The target is a contractile injection system protein of the VgrG/Pvc8 family, from Xenorhabdus.

Target sequence: MFTLITENLPEQTFAVVDFSLNEPLSSPFRLEATLTCKTPEIDFADVLDKNVAFAVHRNGQVERQITGMVTHFSLQSTGRHRSHYHITIQPPLWRASPDSG

Starting binder sequence: GPKIKQLSENLIVAIFDTAEEALDFARSQGFDRLAESLRRAVENGLPLSQSPFTDRFEHEGNRYQIQGIDPKKDGSIHIYARRV

This is the structural model for those sequences.
Amino acid sequence: MFTLITENLPEQTFAVVDFSLNEPLSSPFRLEATLTCKTPEIDFADVLDKNVAFAVHRNGQVERQITGMVTHFSLQSTGRHRSHYHITIQPPLWRASPDSG
Amino acid sequence: GPKIKQLSENLIVAIFDTAEEALDFARSQGFDRLAESLRRAVENGLPLSQSPFTDRFEHEGNRYQIQGIDPKKDGSIHIYARRV
Repeated sequence: MFTLITENLPEQTFAVVDFSLNEPLSSPFRLEATLTCKTPEIDFADVLDKNVAFAVHRNGQVERQITGMVTHFSLQSTGRHRSHYHITIQPPLWRASPDSG
Repeated sequence: GPKIKQLSENLIVAIFDTAEEALDFARSQGFDRLAESLRRAVENGLPLSQSPFTDRFEHEGNRYQIQGIDPKKDGSIHIYARRV
């Protein structure tokens, strides 16, 4: 079972359909996931550039946890009961590298 | 041009009153991926593609990468971008 919790939204806002984690030894990780949501209209400002915790549960225990920031969020489709979103999670801005202007 | 609001140190939103206005802007800037995503929203009622957006634009001397396109119920389009 997989969970994804964003800092500004209720814990049950998103259900994880699938995910792909790229975690090379020499580069920052990149996690992409497909989410479903019953809440009509998610405000992207509540998701983008926010902290997120992604967890993999096995046998009722957290097997893996990845924390990061939401760097991309898009609406993939809207059904009668659920909307589908795509989300990208990368290391927090202070860890990735400062973008000096 | 678009109405731009600073949401945080590194995040802005560009607000367009209609999807057609946003599409015209994307085409005028040569933002091919953004324009295709908006064209699909205008023509087919499909809000977004799954591909990451790689188009970048400048605002007040900084470069921003598009991170999300939020089609609002009132017909406006909000395009979120993060400073790179």

All structures and binding outcomes here are computed rather than measured.

## Position 11

Against the target, the leucine 11 to glutamate mutant is predicted to perform far worse than the running best, here the starting design. Leu11, on the binder's second strand, rests against target Leu48, whereas the mutant has no reliable placement. A charge probably suits this greasy spot poorly, especially beside the acidic target Asp49.

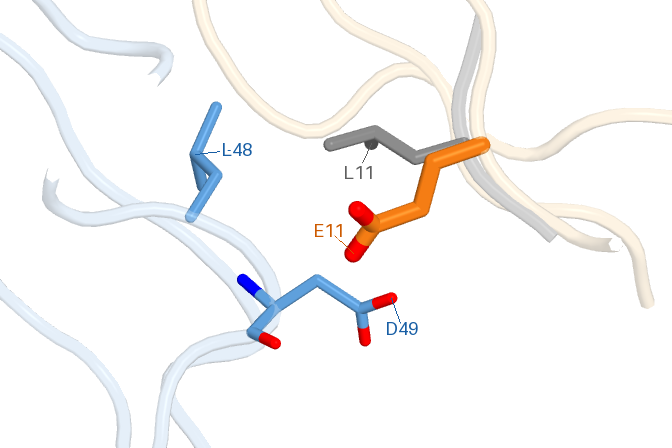
Leucine 11 to glutamate, laid onto the earlier pose, with the old side chain gray, the new one orange and target Leu48 and Asp49 blue. Each close-up shows one of several predicted models, with close polar atoms joined by dashes; the text counts only contacts that most of the models share.

## Position 49

Serine 49 to histidine is a non-event for predicted binding. This binder loop serine only grazes target Ser74, and histidine finds no lasting partner. Binder Arg82 also leaves target Leu93, at no apparent cost.

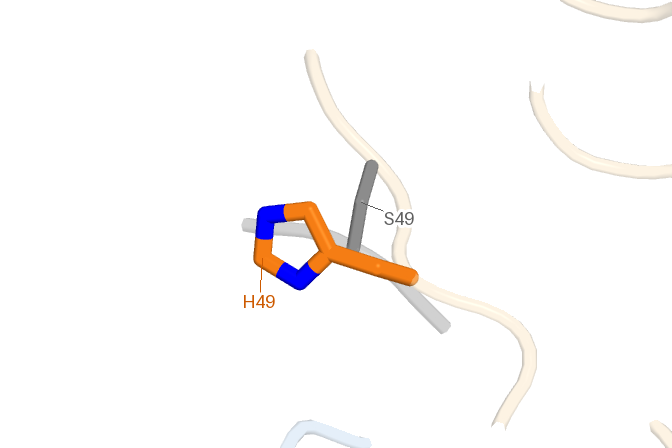
Serine 49 to histidine, with no target residue close enough to draw.

## Position 80

With tyrosine 80 changed to leucine, the target is expected to be engaged less well than by the running best. On the binder's fifth strand, Tyr80 covers target Phe44, Ala45 and Leu48. The leucine mutant cannot be positioned with confidence, suggesting that this patch needs a broad ring.

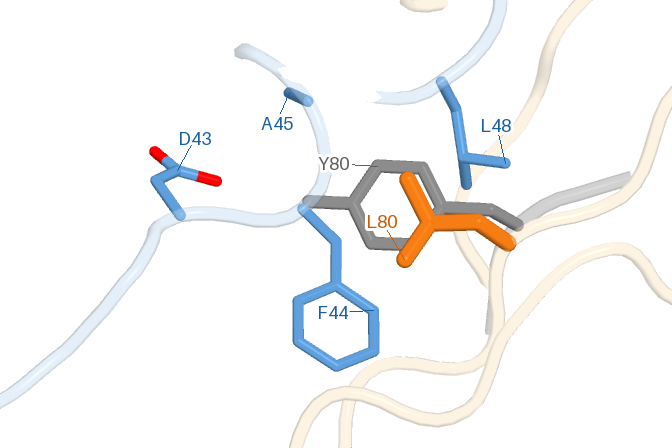
Tyrosine 80 to leucine near target Asp43, Phe44, Ala45 and Leu48.

## Position 80 with methionine

Calculations indicate that tyrosine 80 to methionine disfavors complex formation. Methionine is flexible enough to fit many nonpolar surfaces, yet the pose is again uncertain. Hydrophobicity alone seems unable to replace tyrosine's flat face.

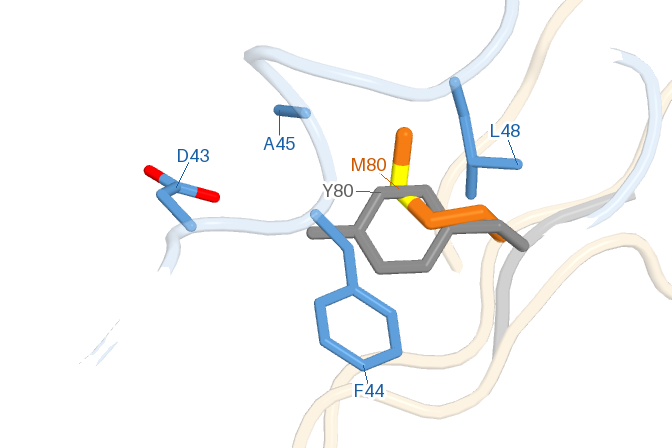
Tyrosine 80 to methionine near target Asp43, Phe44, Ala45 and Leu48.

## Position 72

The predicted binding call for lysine 72 to glycine is a large loss. Lys72, on the binder's fourth strand, merely brushes target Glu41 and Asp43, but without it no dependable pose emerges. Its charge may attract these acids from a distance, and glycine may also loosen the strand.

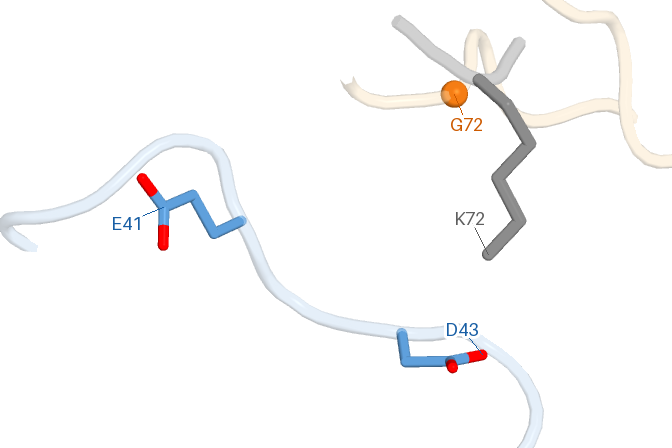
Lysine 72 to glycine near target Glu41 and Asp43.

## Position 72 with arginine

Next is lysine 72 to arginine, and the computed verdict is a gain. Where lysine hardly reaches, arginine lies against target Glu41, forms a salt bridge with it and hydrogen bonds to the backbone of target Ile42. Its guanidinium group can serve several acceptors at once, which likely outweighs binder Arg82 leaving target Leu93. This mutant becomes the running best.

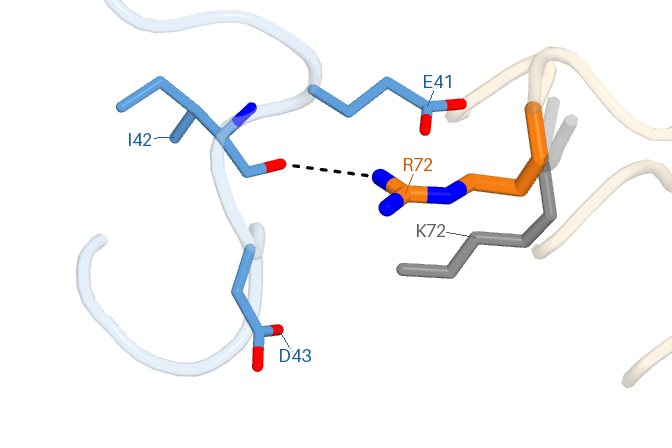
Lysine 72 to arginine near target Glu41, Ile42 and Asp43.

## Position 72 with phenylalanine

The arginine 72 to phenylalanine mutant is predicted to perform far worse than the running best. Phenylalanine can supply neither the salt bridge to target Glu41 nor the hydrogen bond to target Ile42, and the binder's placement becomes uncertain. Bulk appears to be no substitute for charge.

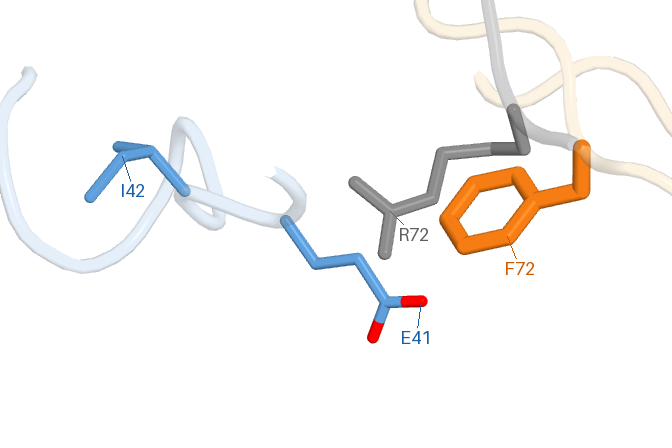
Arginine 72 to phenylalanine near target Glu41 and Ile42.

## Position 72 with histidine

Arginine 72 to histidine is a loss for modelled binding. Shorter and mostly neutral, histidine keeps none of arginine's contacts. Binder Lys73 also releases target Glu41, and binder Tyr80 leaves target Ala45. A new hydrogen bond from the binder's Ile69 backbone to target Ser74 apparently cannot compensate.

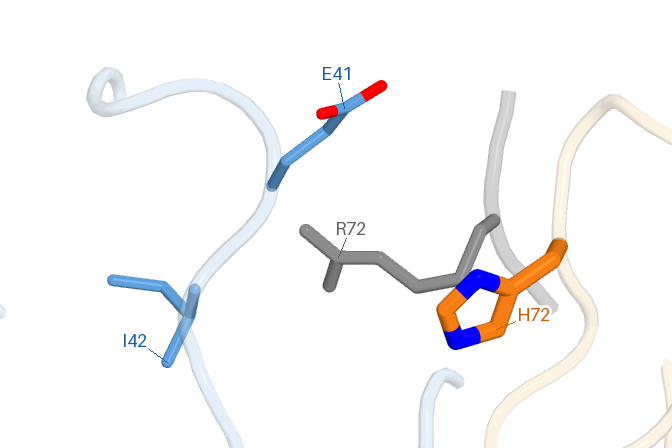
Arginine 72 to histidine near target Glu41 and Ile42.

## Position 67

With glutamine 67 changed to arginine, the target is expected to be engaged far better than by the running best. On the binder's fourth strand, both residues hydrogen bond to the backbone of target Thr71 and pair main chains with target Phe73. Arginine gives up glutamine's packing on target Leu48 and Thr71, and binder Tyr80 leaves target Ala45, while the binder's Ile69 backbone bonds to target Ser74. These contacts do not explain so large a gain. The change is carried forward.

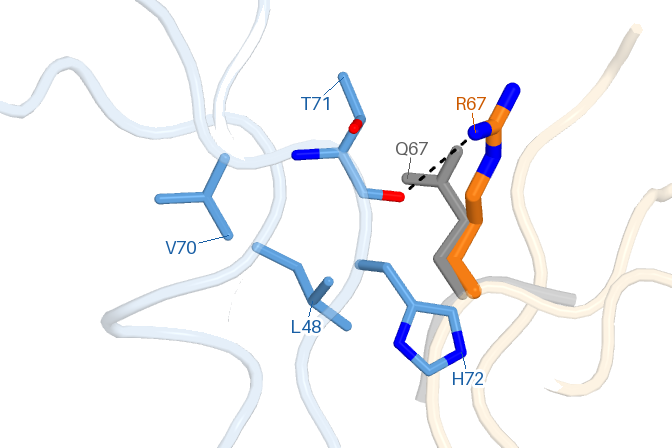
Glutamine 67 to arginine near target Leu48, Val70, Thr71 and His72.

## Position 71

Calculations indicate that proline 71 to isoleucine favors complex formation. Both residues sit against target Leu75, but new hydrogen bonds appear elsewhere. Binder Leu48 pairs main chains with target Gln76, and the backbones of binder Gln50 and Arg67 bond to target His86 and His72, respectively. Isoleucine suits a strand better than proline does, so it may help align the binder's edge. This mutant is now the running best.

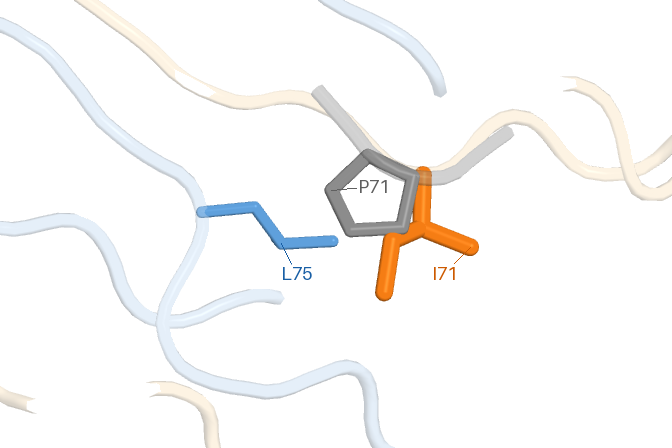
Proline 71 to isoleucine near target Leu75.

## Position 67 with leucine

The predicted binding call for arginine 67 to leucine is a large loss. Binder Arg67 bonds with target Thr71, His72 and Phe73, while the leucine mutant has no trustworthy pose. Glutamine and arginine can both donate a side-chain hydrogen bond to the Thr71 backbone, and leucine's inability to do so may be the cause.

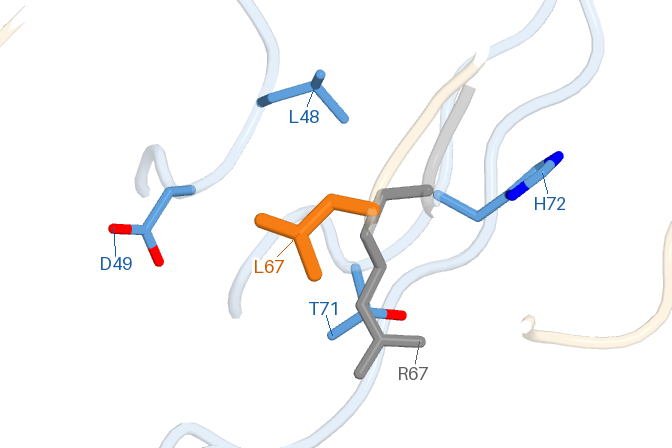
Arginine 67 to leucine near target Leu48, Asp49, Thr71 and His72.

## Position 70

For aspartate 70 to leucine, the computed verdict is a heavy loss. Asp70, on the binder's fourth strand, leans on target Phe44. Leucine keeps that contact and adds target Leu75, but the pose shifts. Although binder Gln50 now rests on target His86, binder Leu48 unpairs from target Gln76, and binder Arg72 loses its packing on target Glu41 and its bond to Ile42. The local fit seems to come at the expense of overall alignment.

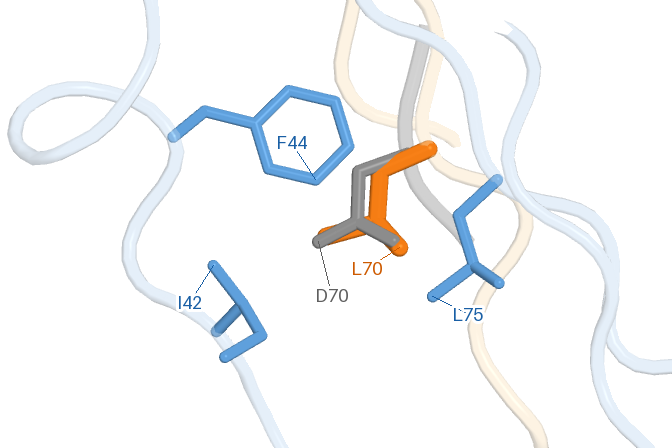
Aspartate 70 to leucine near target Ile42, Phe44 and Leu75.

## Position 48

The leucine 48 to glycine mutant is predicted to perform far worse than the running best. This binder loop residue pairs with target Gln76 through its backbone, yet glycine holds no stable contact. Binder Gln50 loses its bond to target His86, and binder Phe53 replaces Pro52 against target His72. The leucine side chain probably keeps the loop in shape.

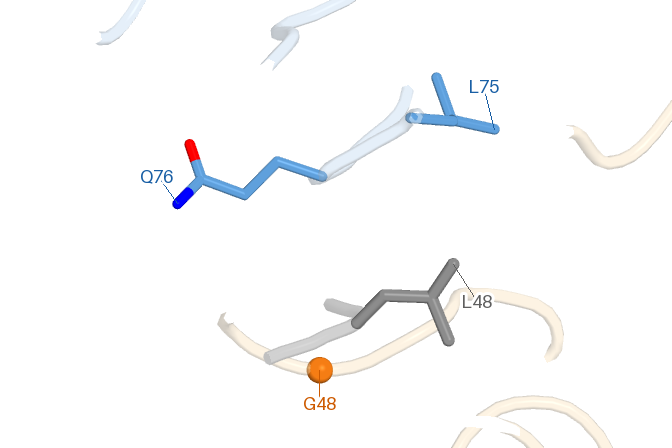
Leucine 48 to glycine near target Leu75 and Gln76.

## Position 70 with serine

Aspartate 70 to serine is a loss for modelled binding. Serine still touches target Phe44, but binder Arg72 suffers the same losses as with leucine. Binder Leu48 stops pairing main chains with target Gln76, although the binder's Leu46 and Leu48 backbones make other bonds to it and binder Leu11 reaches target Ala45. Since a small residue also falls short, crowding cannot be the whole explanation.

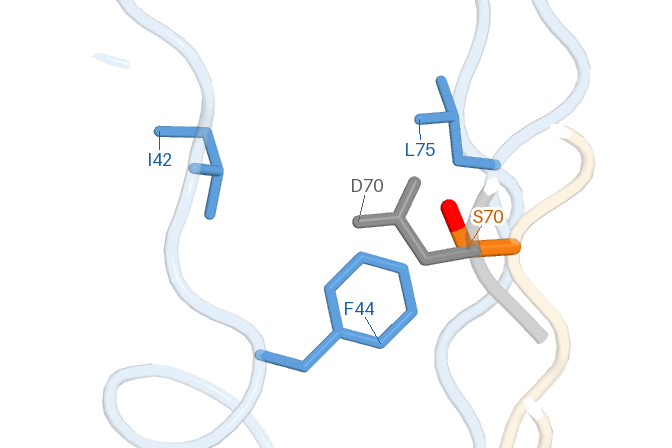
Aspartate 70 to serine near target Ile42, Phe44 and Leu75.

## Position 47

With proline 47 changed to glutamate, the target is expected to be engaged about as well as by the running best, which stays in place. Either residue in this binder loop rests against target Ser77, a contact that seems undemanding about shape and charge.

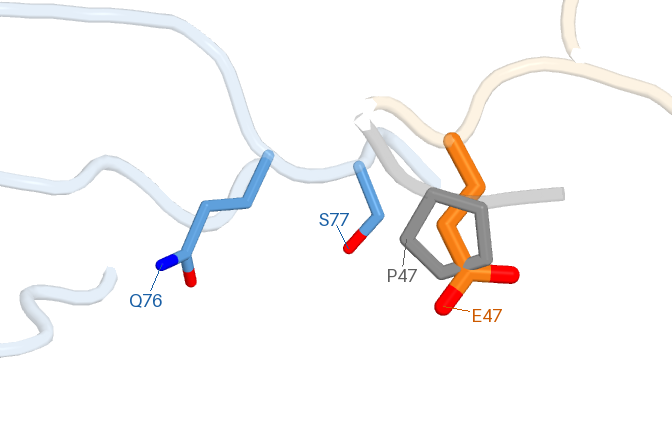
Proline 47 to glutamate near target Gln76 and Ser77.

## Position 52

Calculations indicate that proline 52 to serine disfavors complex formation. The binder's proline ring nestles against target His72 and His86, whereas serine makes no persistent contact. Binder Phe53 and Gln50 take up packing on those histidines, but the bonds from binder Leu48 to target Gln76 and from binder Gln50 to target His86 disappear. Proline likely both fills space and stiffens the loop.

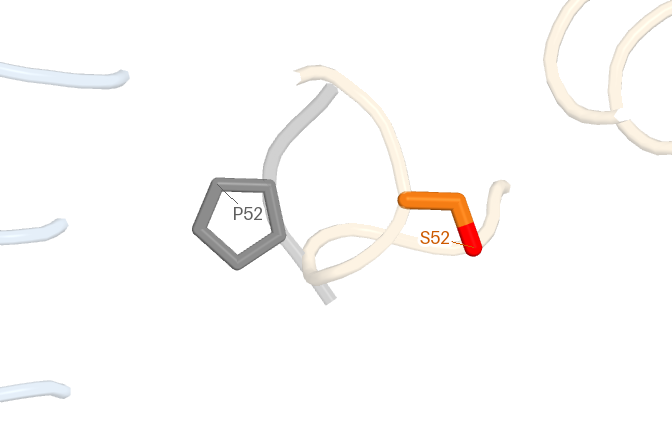
Proline 52 to serine, with the old binder laid onto the new pose and no target residue close enough to draw.

## Position 70 with glutamine

The predicted binding call for aspartate 70 to glutamine is a large loss. Glutamine stays against target Phe44 and adds hydrogen bonds to the backbones of target Ile42 and Phe44, while binder Tyr80 gains target Asp43 and Ala45. However, binder Leu48, Gln50 and Ile69 lose bonds to target Gln76, His86 and Ser74, respectively. All three replacements break the main-chain pairing with Gln76, suggesting that aspartate helps keep the binder in register.

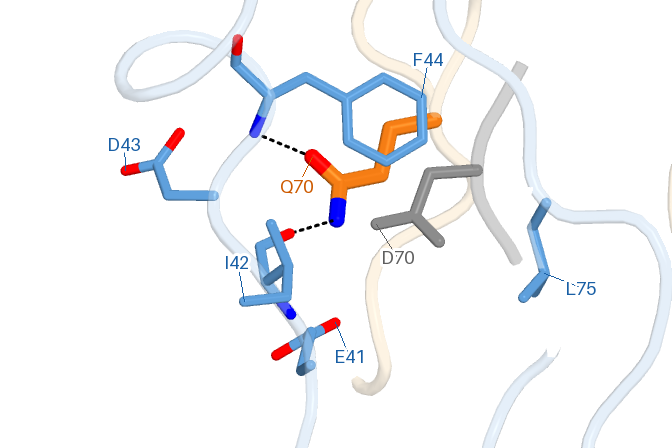
Aspartate 70 to glutamine near target Glu41, Ile42, Asp43, Phe44 and Leu75.

## What the target wants

The best design combines lysine 72 to arginine, glutamine 67 to arginine and proline 71 to isoleucine. Its modelled interface is confident, and it is predicted to bind far better than the starting design.

Final binder sequence: GPKIKQLSENLIVAIFDTAEEALDFARSQGFDRLAESLRRAVENGLPLSQSPFTDRFEHEGNRYQIRGIDIRKDGSIHIYARRV

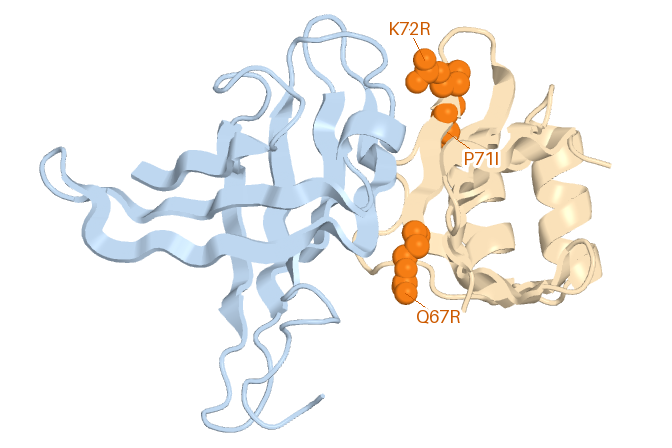
The final complex, with the target pale blue, the binder pale orange and the side chains that differ from the start as orange spheres.

The predictions favor a binder strand whose Arg67 and Ile69 pair main chains with target Phe73 and Leu75. Along it, they favor a long hydrogen-bond donor at 67, aspartate at 70, strand-friendly isoleucine at 71 and arginine at 72 to meet target Glu41. Binder Arg82 adds a salt bridge to target Asp49, though no mutant tests it.

The target's nonpolar patch at Phe44 and Leu48 appears best served by an aromatic ring at binder position 80 and leucine at 11. In the binder's loop, Leu48 and Pro52 seem to support contacts with target Gln76, His72 and His86, while positions 47 and 49 tolerate the changes tried.

The predictions argue against a negative charge at binder position 11, aliphatic residues at 67 or 80, uncharged ones at 72 and a more flexible loop at 48 or 52. They also disfavor new local contacts at 70 that cost hydrogen bonds elsewhere in the interface.